Interviewer: The target is an archaeal HTH DtxR-type domain-containing protein: MKKETSRLEDYLEAIYRLSHDKGYASTVDLSDMLQVKPPTVSTMVGNLAKKGYLVHEPYRGMKLTEKGEKVARSVISRHGIISEFLSLIGVEEVTAHQDTEGIEHYIQPITVHKIAKLVEFLRKNPKQMKAIRDYIEG

The starting binder is a nanobody: QVQLVESGGGLVQPGGRLRLSCAASGFLFGIYAMQWYRQSPGTERELVAAITSLFGITDYGDSVKGRFTISRDNAKTTVYLEMNSLKPEDTATYYCSARGRIDRYWGRGTQVTVSS

Predicted structure:
């Protein structure tokens, strides 16, 4: 797990959410959301632009490219899938969130995909889900 | 601007019921887990109920299991707490909370007072 990759993903997610919430993202918004000082935000935004994850648009601030949006959606999806899986097997909310944070940066896409399929199956099959929960809690 | 606005609190007699609502705006509601917390003066804020974003999986504090039910309506971007068989010990300020991967938001709270 690399801190910079984690930080890049946090920025991309924040920009993604701000863009959907208010139509654009600014350095101030990112600084507030991520609790990072504005000069550090500006440096990271510049690096993300160089890597093709975002662009600056006149009168709109910064906006994700398709590459950037793909990463942001992936990060949100990965977190959601792991967190839902832990909740599904009976891990309480606080622990599930903490463990998701610990797992999400190490887990490979194929593993997340398999977990997603399992969660989807159990969501669609209440009897099987109940049986699993009863066994785990028994 | 993120907003979580609780409503439905009030004064109720022991054994009574209330329904709290939390209207959310300014964020992608569907990717946030939602919670109700409560706090009495001089105590730590405690989890009352939680519901996940994708499948609506619920969790409850031990003291409210079987009496309270959390639900969410993604189309209305609202989370609910049905409170039945209320006890004086349930008296508290109830806070709505939204937890995303990198952020967390709180409402201003609504007072629930259970008293004869």
């Amino acid at each position: 797990m690399k801190k910079e990759t984690s930080r890049l993903e946090d920025y991309l997610e924040a920009i993604y959410r701000l863009s959907h919430d208010k139509g654009y993202a600014s350095t101030v918004d990112l600084s507030d959301m991520l609790q990072v000082k504005p000069p550090t935000v500006s440096t990271m935004v510049g690096n993300l632009a160089k890597k093709g994850y975002l662009v600056h648009e006149p009168y709109r601030g910064m906006k994700l490219t398709e590459k950037g949006e793909k990463v942001a959606r992936s990060v949100i999806s990965r977190h959601g899938i792991i967190s839902e899986f832990l909740s599904l097997i009976g891990v309480e909310e606080v622990t599930a969130h903490q463990d998701t944070e610990g797992i999400e940066h190490y887990i490979q896409p194929i593993t997340v995909h398999k977990i997603a399929k399992l969660v989807e199956f159990l969501r669609k099959n209440p009897k099987q889900m109940k049986a699993i929960r009863d066994y785990i809690e028994g | 601007q993120v907003q979580l606005v609780e409503s439905g609190g009030g004064l109720v007699q022991p054994g009574g019921r209330l329904r709290l609502s939390c209207a959310a705006s300014g964020f992608l509601f569907g990717i946030y887990a939602m919670q109700w917390y409560r706090q009495s003066p001089g105590t730590e804020r405690e989890l009352v109920a939680a519901i996940t974003s994708l499948f609506g999986i619920t969790d409850y504090g031990d003291s409210v299991k079987g009496r309270f039910t959390i639900s969410r309506d993604n189309a209305k971007t609202t989370v609910y707490l049905e409170m039945n068989s209320l006890k004086p010990e349930d008296t508290a300020t109830y806070y709505c909370s939204a937890r995303g991967r990198i952020d967390r938001y709180w409402g201003r709270g609504t007072q629930v007072t259970v008293s004869s």

How does it sit?

Designer: Against a mostly helical surface. Numbering each chain sequentially, with no antibody scheme, CDR1 lies on target Tyr16, Arg17 and His20, and CDR2 gathers around target Glu84. In CDR3, binder Arg99 pairs with target Glu93, and binder Arg101 with target Asp10, Glu13 and Glu104. Every structure and binding verdict here comes from computation, not experiment.

Interviewer: Does binding rise after Gln35Lys in CDR1?

Designer: No, it is predicted to fall. The hydrogen bond to target Glu93 becomes a salt bridge, but binder Arg99 loses its own bridge there. The two positive side chains may compete for one carboxylate. The starting design remains the current lead.

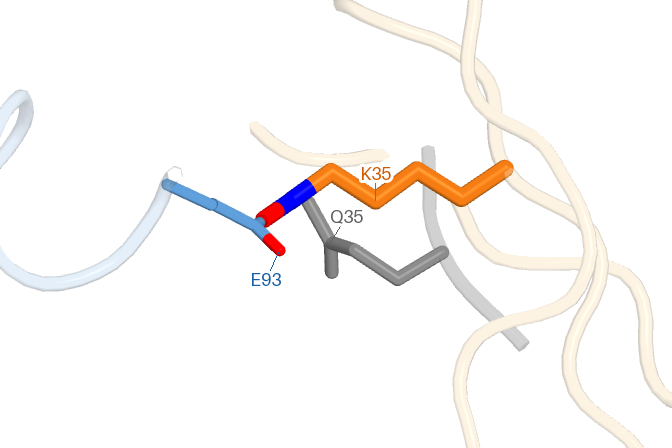
Gln35Lys beside target Glu93, with the old side chain gray, the new one orange and target residues blue. Each close-up shows one of several predicted models, with close polar atoms joined by dashes; the text counts only contacts that most of the models share.

Interviewer: Does Gln35Lys/Ile57Lys make a better or a worse binder?

Designer: A far worse one, by prediction, with no reliable placement on the target. Gln35Lys alone is milder, which implicates the added CDR2 change. Binder Ile57 rests on target Ser87 and Leu88, where a charge probably fits poorly.

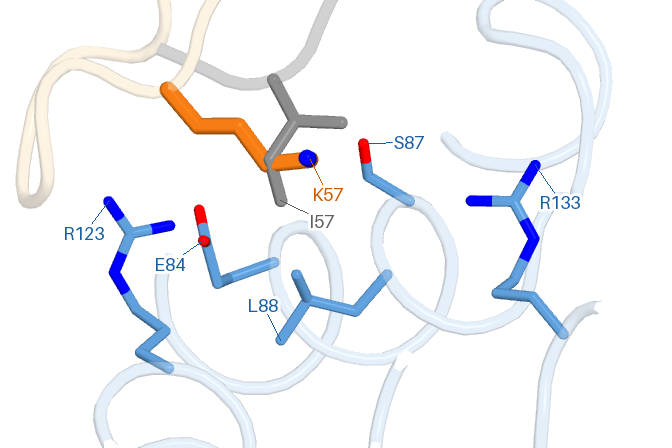
Ile57Lys with target Ser87, Leu88 and Arg123.

Interviewer: Does Ile31Leu/Tyr32Glu in CDR1 strengthen the hold?

Designer: No, predicted binding weakens. Binder Glu32 forms a salt bridge with target Arg17, replacing tyrosine's hydrogen bond and packing, while Leu31 keeps target Ile76 but leaves Arg17. Charge pairing may not repay the lost packing.

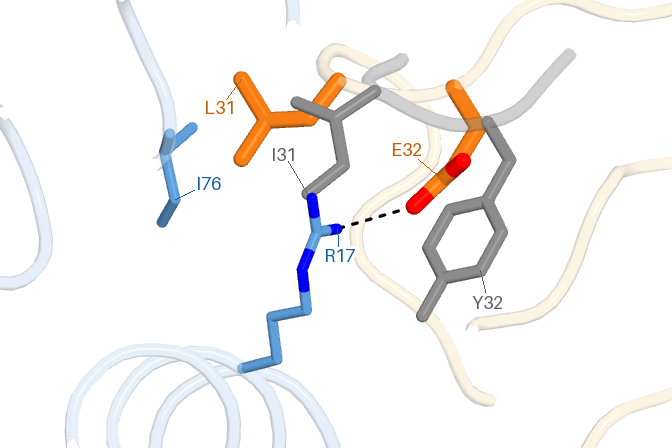
Ile31Leu/Tyr32Glu with target Arg17 and Ile76.

Interviewer: Does binding go up with Phe27Ile/Arg99Glu?

Designer: No, it drops sharply in the prediction, and the complex becomes uncertain. Binder Phe27 in CDR1 only grazes target Asp21, whereas Arg99 binds target Glu93 and His97. Putting an acid opposite Glu93 is the likelier culprit, though neither change is tested alone.

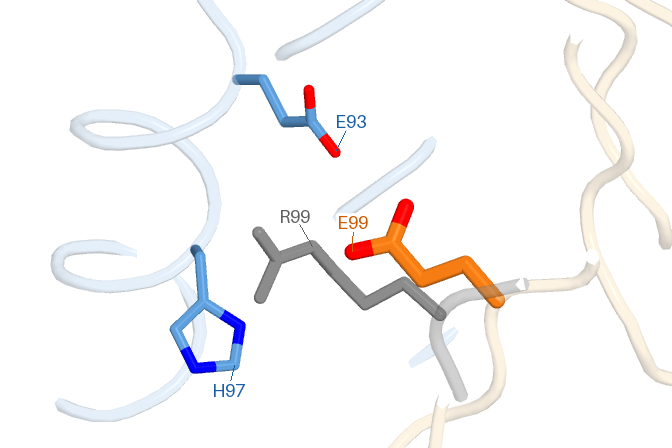
Arg99Glu with target Glu93 and His97.

Interviewer: Is Gly26Gln/Ser53Pro a better or a worse binder?

Designer: A better one, as modelled, and it becomes the current lead. CDR1 position 26 only brushes target Asp21 either way, and Pro53 gives up a backbone hydrogen bond to target Glu84. The contacts don't explain the gain, though proline might stiffen CDR2 usefully.

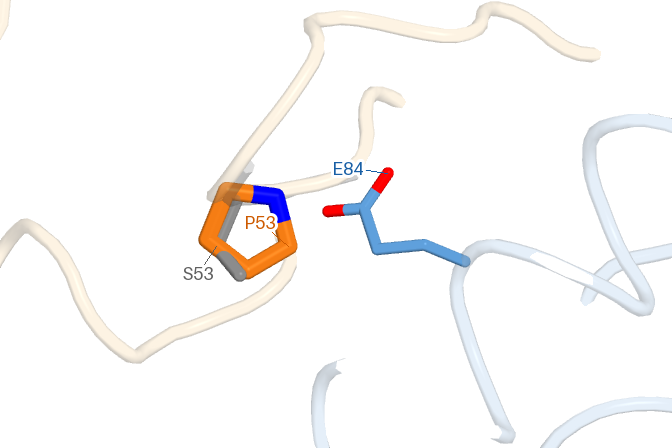
Ser53Pro beside target Glu84.

Interviewer: Does Thr52Tyr in CDR2 tighten the grip?

Designer: Yes, predicted binding strengthens, so it joins the current lead. Threonine's hydrogen bond to target Glu84 goes, but the ring packs against both Glu84 and Ser87. Binder framework residues Tyr37 and Leu47 also reach target Glu93. Broader coverage seems to outweigh the lost bond.

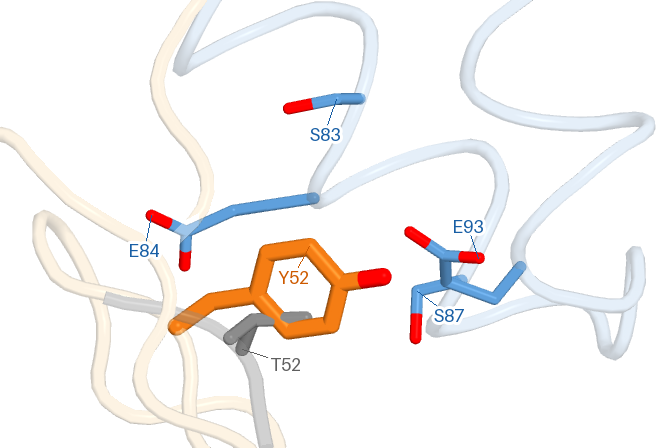
Thr52Tyr with target Ser83, Glu84, Ser87 and Glu93.

Interviewer: Does binding rise after Leu54Phe/Ile102Val?

Designer: No, it is expected to fall. In CDR2, Phe54 stays on target Gly80 but trades Ile81 for Ile76 and Ser77. In CDR3, Ile102 lies against target Asp10, Glu13, Ala14 and Met33, a patch the shorter valine hardly reaches. Either change could be responsible.

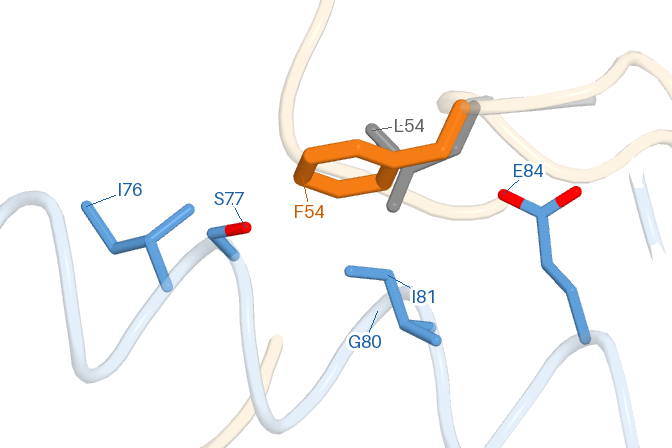
Leu54Phe with target Ile76, Ser77, Gly80 and Ile81.

Interviewer: How would you judge Ile57Met/Gly100Ser, better or worse?

Designer: Much worse, in the prediction. Met57 reaches target Glu84 and Met129 but leaves Val119, and Ser100 in CDR3 adds a hydrogen bond to target Arg17. Meanwhile binder Tyr37 and Thr58 lose their bonds to target Glu93 and Arg133. The new contacts may come at the expense of the overall fit.

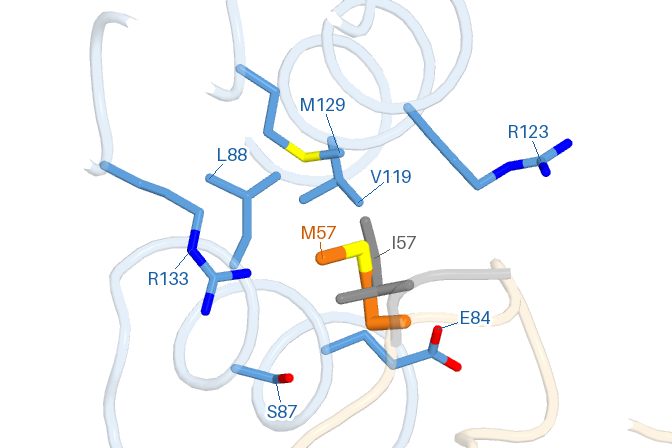
Ile57Met with target Ser87, Leu88, Val119 and Met129.

Interviewer: Does Phe55Leu/Ile57Val in CDR2 strengthen the hold?

Designer: No, computed binding gets far weaker. Leu55 keeps its backbone bonds to target Glu84 and Arg123 but loses Ala116, while Val57 loses target Ser87 and Val119. Both side chains shrink, probably leaving this largely nonpolar patch underfilled.

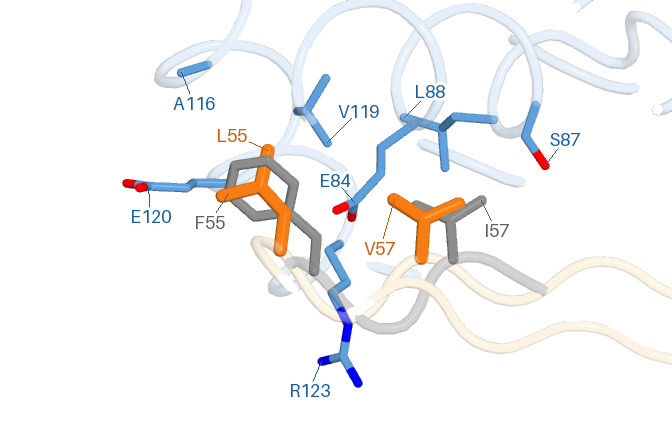
Phe55Leu/Ile57Val with target Ser87, Leu88, Ala116 and Val119.

Interviewer: Does binding increase with Phe27Asn/Ile57Asn?

Designer: No, a steep fall is predicted. Asn27 loses phenylalanine's packing on target Asp21, and Asn57 only skims the surface where isoleucine meets target Ser87, Leu88 and Val119. A short polar amide seems a poor match there, though the changes share the blame.

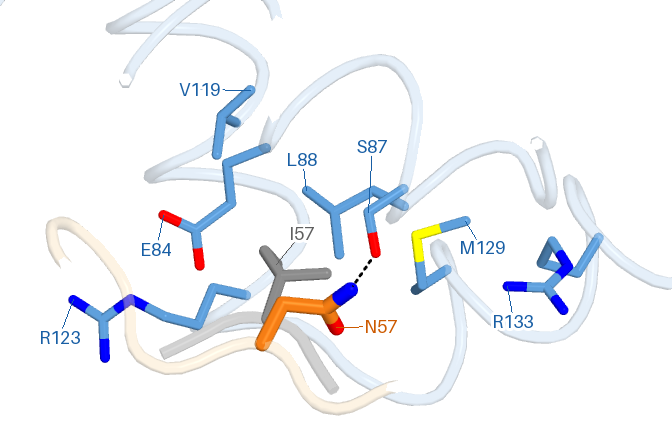
Ile57Asn with target Ser87, Leu88 and Val119.

Interviewer: Is the binder better or worse with Phe55Glu/Thr58Gln in CDR2?

Designer: Far worse, as computed. Gln58 keeps the backbone bond to target Arg133. Glu55 gains a salt bridge with target Arg123, but loses packing on Glu84 and Ala116 and sits near the negative Glu120. Repulsion and the missing ring plausibly outweigh the bridge.

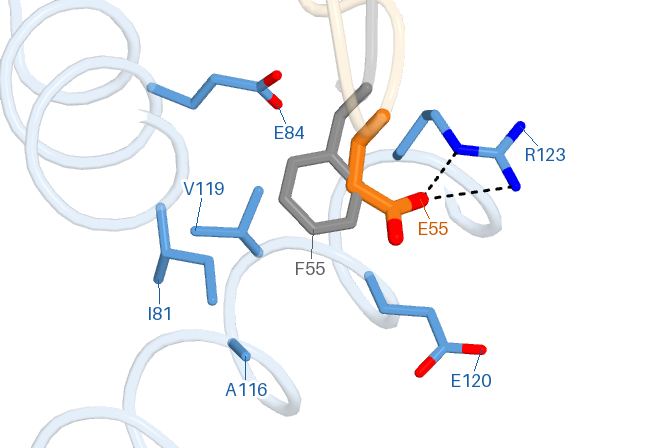
Phe55Glu with target Glu84, Ala116, Glu120 and Arg123.

Interviewer: Does Leu54Ile alone strengthen binding?

Designer: No, predicted binding stays roughly where it was. Isoleucine keeps target Gly80 and the backbone bond to Glu84, exchanging Ile81 for Ser77. It looks like an even trade between similar side chains, and the current lead keeps leucine.

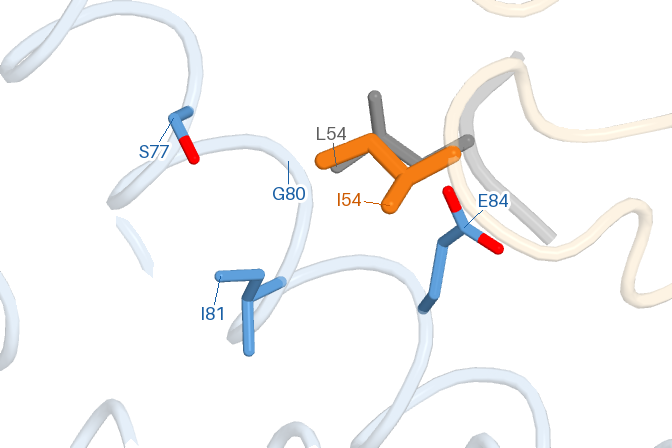
Leu54Ile with target Ser77, Gly80, Ile81 and Glu84.

Interviewer: Does binding rise after Tyr52Pro/Arg101Lys?

Designer: No, it falls heavily in the prediction, with no dependable binding arrangement. Proline removes the ring lying on target Glu84 and Ser87. Lysine keeps the charge, but may not span target Asp10, Glu13 and Glu104 as arginine's broad tip does. Either loss could matter.

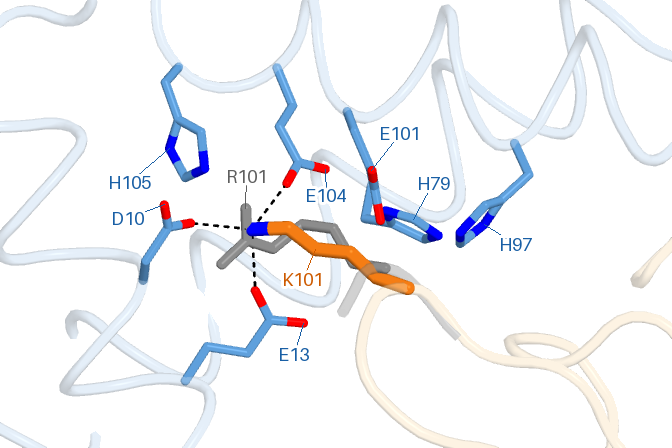
Arg101Lys with target Asp10, Glu13 and Glu104.

Interviewer: And Tyr52Thr/Pro53Ser, which restores the starting residues: better or worse?

Designer: Worse, by prediction. Both hydrogen bonds to target Glu84 return, but position 52 leaves target Ser87, and binder Phe55 loses target Ala116 and Glu120. Here packing appears to count for more than those bonds.

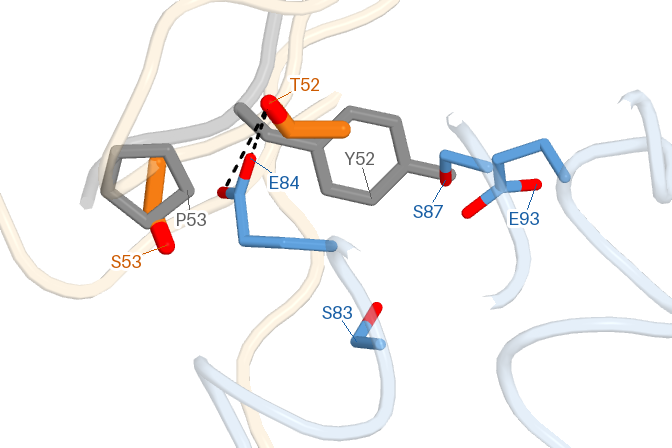
Tyr52Thr/Pro53Ser with target Glu84 and Ser87.

Interviewer: Does Ile31Thr/Leu54Ile firm up the hold?

Designer: Yes, modelled binding strengthens, and both changes enter the current lead. Thr31 keeps target Ile76 and adds a hydrogen bond to Arg17, while Ile54 packs on target Gly80 and Glu84. Binder Leu28 also settles back onto target Tyr16, Arg17 and His20. Since Leu54Ile alone is neutral, threonine probably drives the gain.

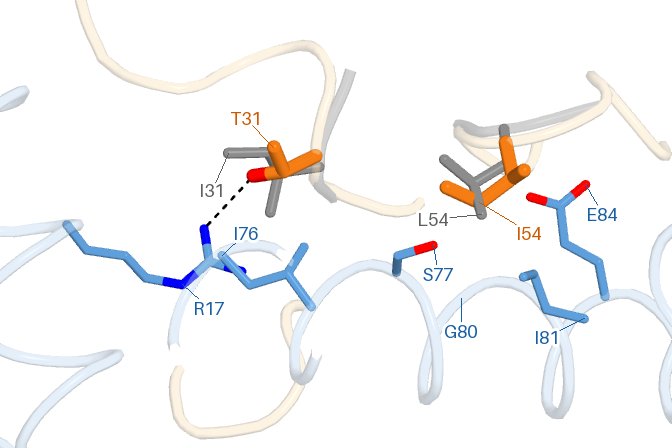
Ile31Thr/Leu54Ile with target Arg17, Ile76, Gly80 and Glu84.

Interviewer: Does binding climb with Gly56Phe/Thr58Leu in CDR2?

Designer: No, it is predicted to decline. Position 56 switches its backbone bond from target Glu84 to Arg123, and Leu58 retains the one to target Arg133. Binder Leu28 loses its patch. Replacing a flexible glycine may shift how the binder sits.

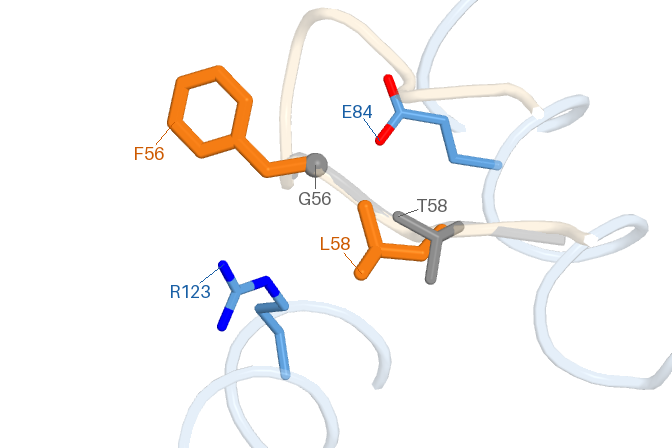
Gly56Phe/Thr58Leu with target Glu84 and Arg123.

Interviewer: Does Ile102Val by itself make a better or a worse binder?

Designer: A much worse one, as predicted. Isoleucine packs on target Glu13 and Ala14, while valine merely brushes Glu13 and Met33, and binder Leu28 again comes away. That extra carbon seems to help seat this side of the interface.

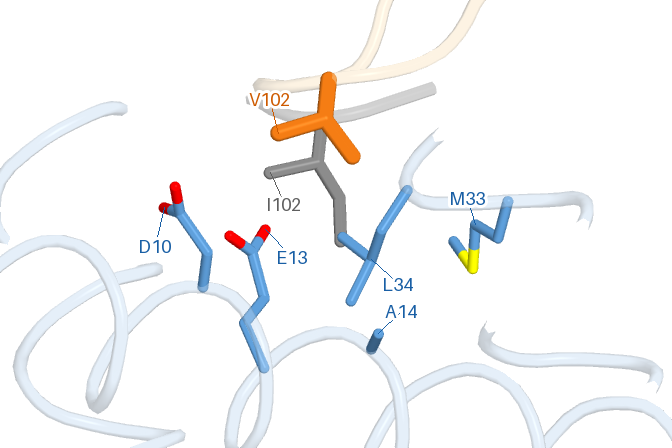
Ile102Val with target Glu13, Ala14 and Met33.

Interviewer: Does Leu28Met/Phe55Leu strengthen the hold?

Designer: No, expected binding weakens. Met28 in CDR1 makes no lasting contact, and binder Phe27 takes over target Tyr16, Arg17 and His20. Leu55 keeps phenylalanine's partners and adds target Ile81, but binder Arg101 loses packing on target Glu104. The cost can't be assigned to either change.

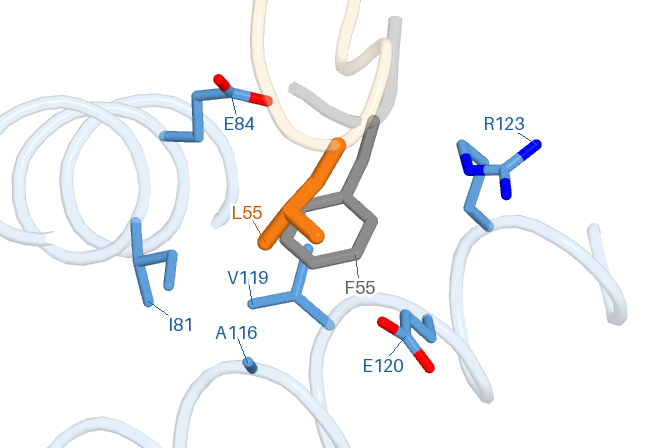
Phe55Leu with target Ile81, Glu84, Ala116 and Val119.

Interviewer: Which design comes out best overall?

Designer: The one carrying Gly26Gln/Ile31Thr/Thr52Tyr/Ser53Pro/Leu54Ile, predicted to bind far better than the start, with a confidently modelled interface: QVQLVESGGGLVQPGGRLRLSCAASQFLFGTYAMQWYRQSPGTERELVAAIYPIFGITDYGDSVKGRFTISRDNAKTTVYLEMNSLKPEDTATYYCSARGRIDRYWGRGTQVTVSS

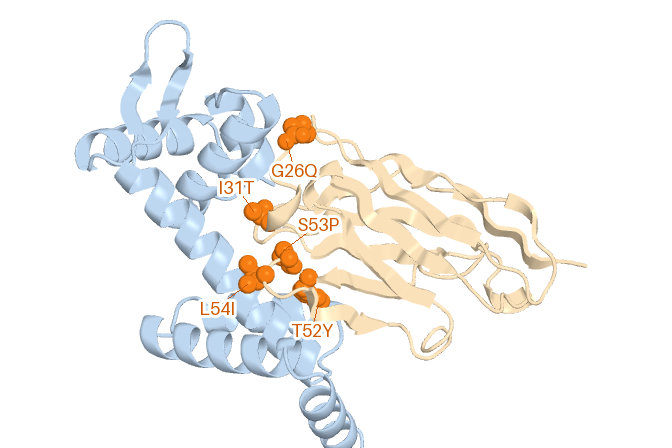
The whole final complex, target pale blue and binder pale orange, with side chains that differ from the start as orange spheres.

Interviewer: So what does this target want from a binder?

Designer: The predictions favor arginines at binder positions 99 and 101, facing target Glu93 and the Asp10, Glu13 and Glu104 cluster, with a neutral Gln35 alongside and a full-sized isoleucine at 102.

In CDR2, they favor backbone bonds to target Glu84 surrounded by close packing: tyrosine at 52, leucine or isoleucine at 54, phenylalanine at 55 and isoleucine at 57, with Pro53 and Gly56 possibly shaping the loop. Around target Arg17, they favor binder Leu28 for packing and the neutral hydrogen bonders Thr31 and Tyr32.

They argue against shrinking the hydrophobic side chains at 55, 57 and 102, placing charges at 55 or 57, or crowding target Glu93 with a lysine at 35. Much of this rests on paired changes, but every mutant that puts a new salt bridge at a changed position is predicted to bind worse.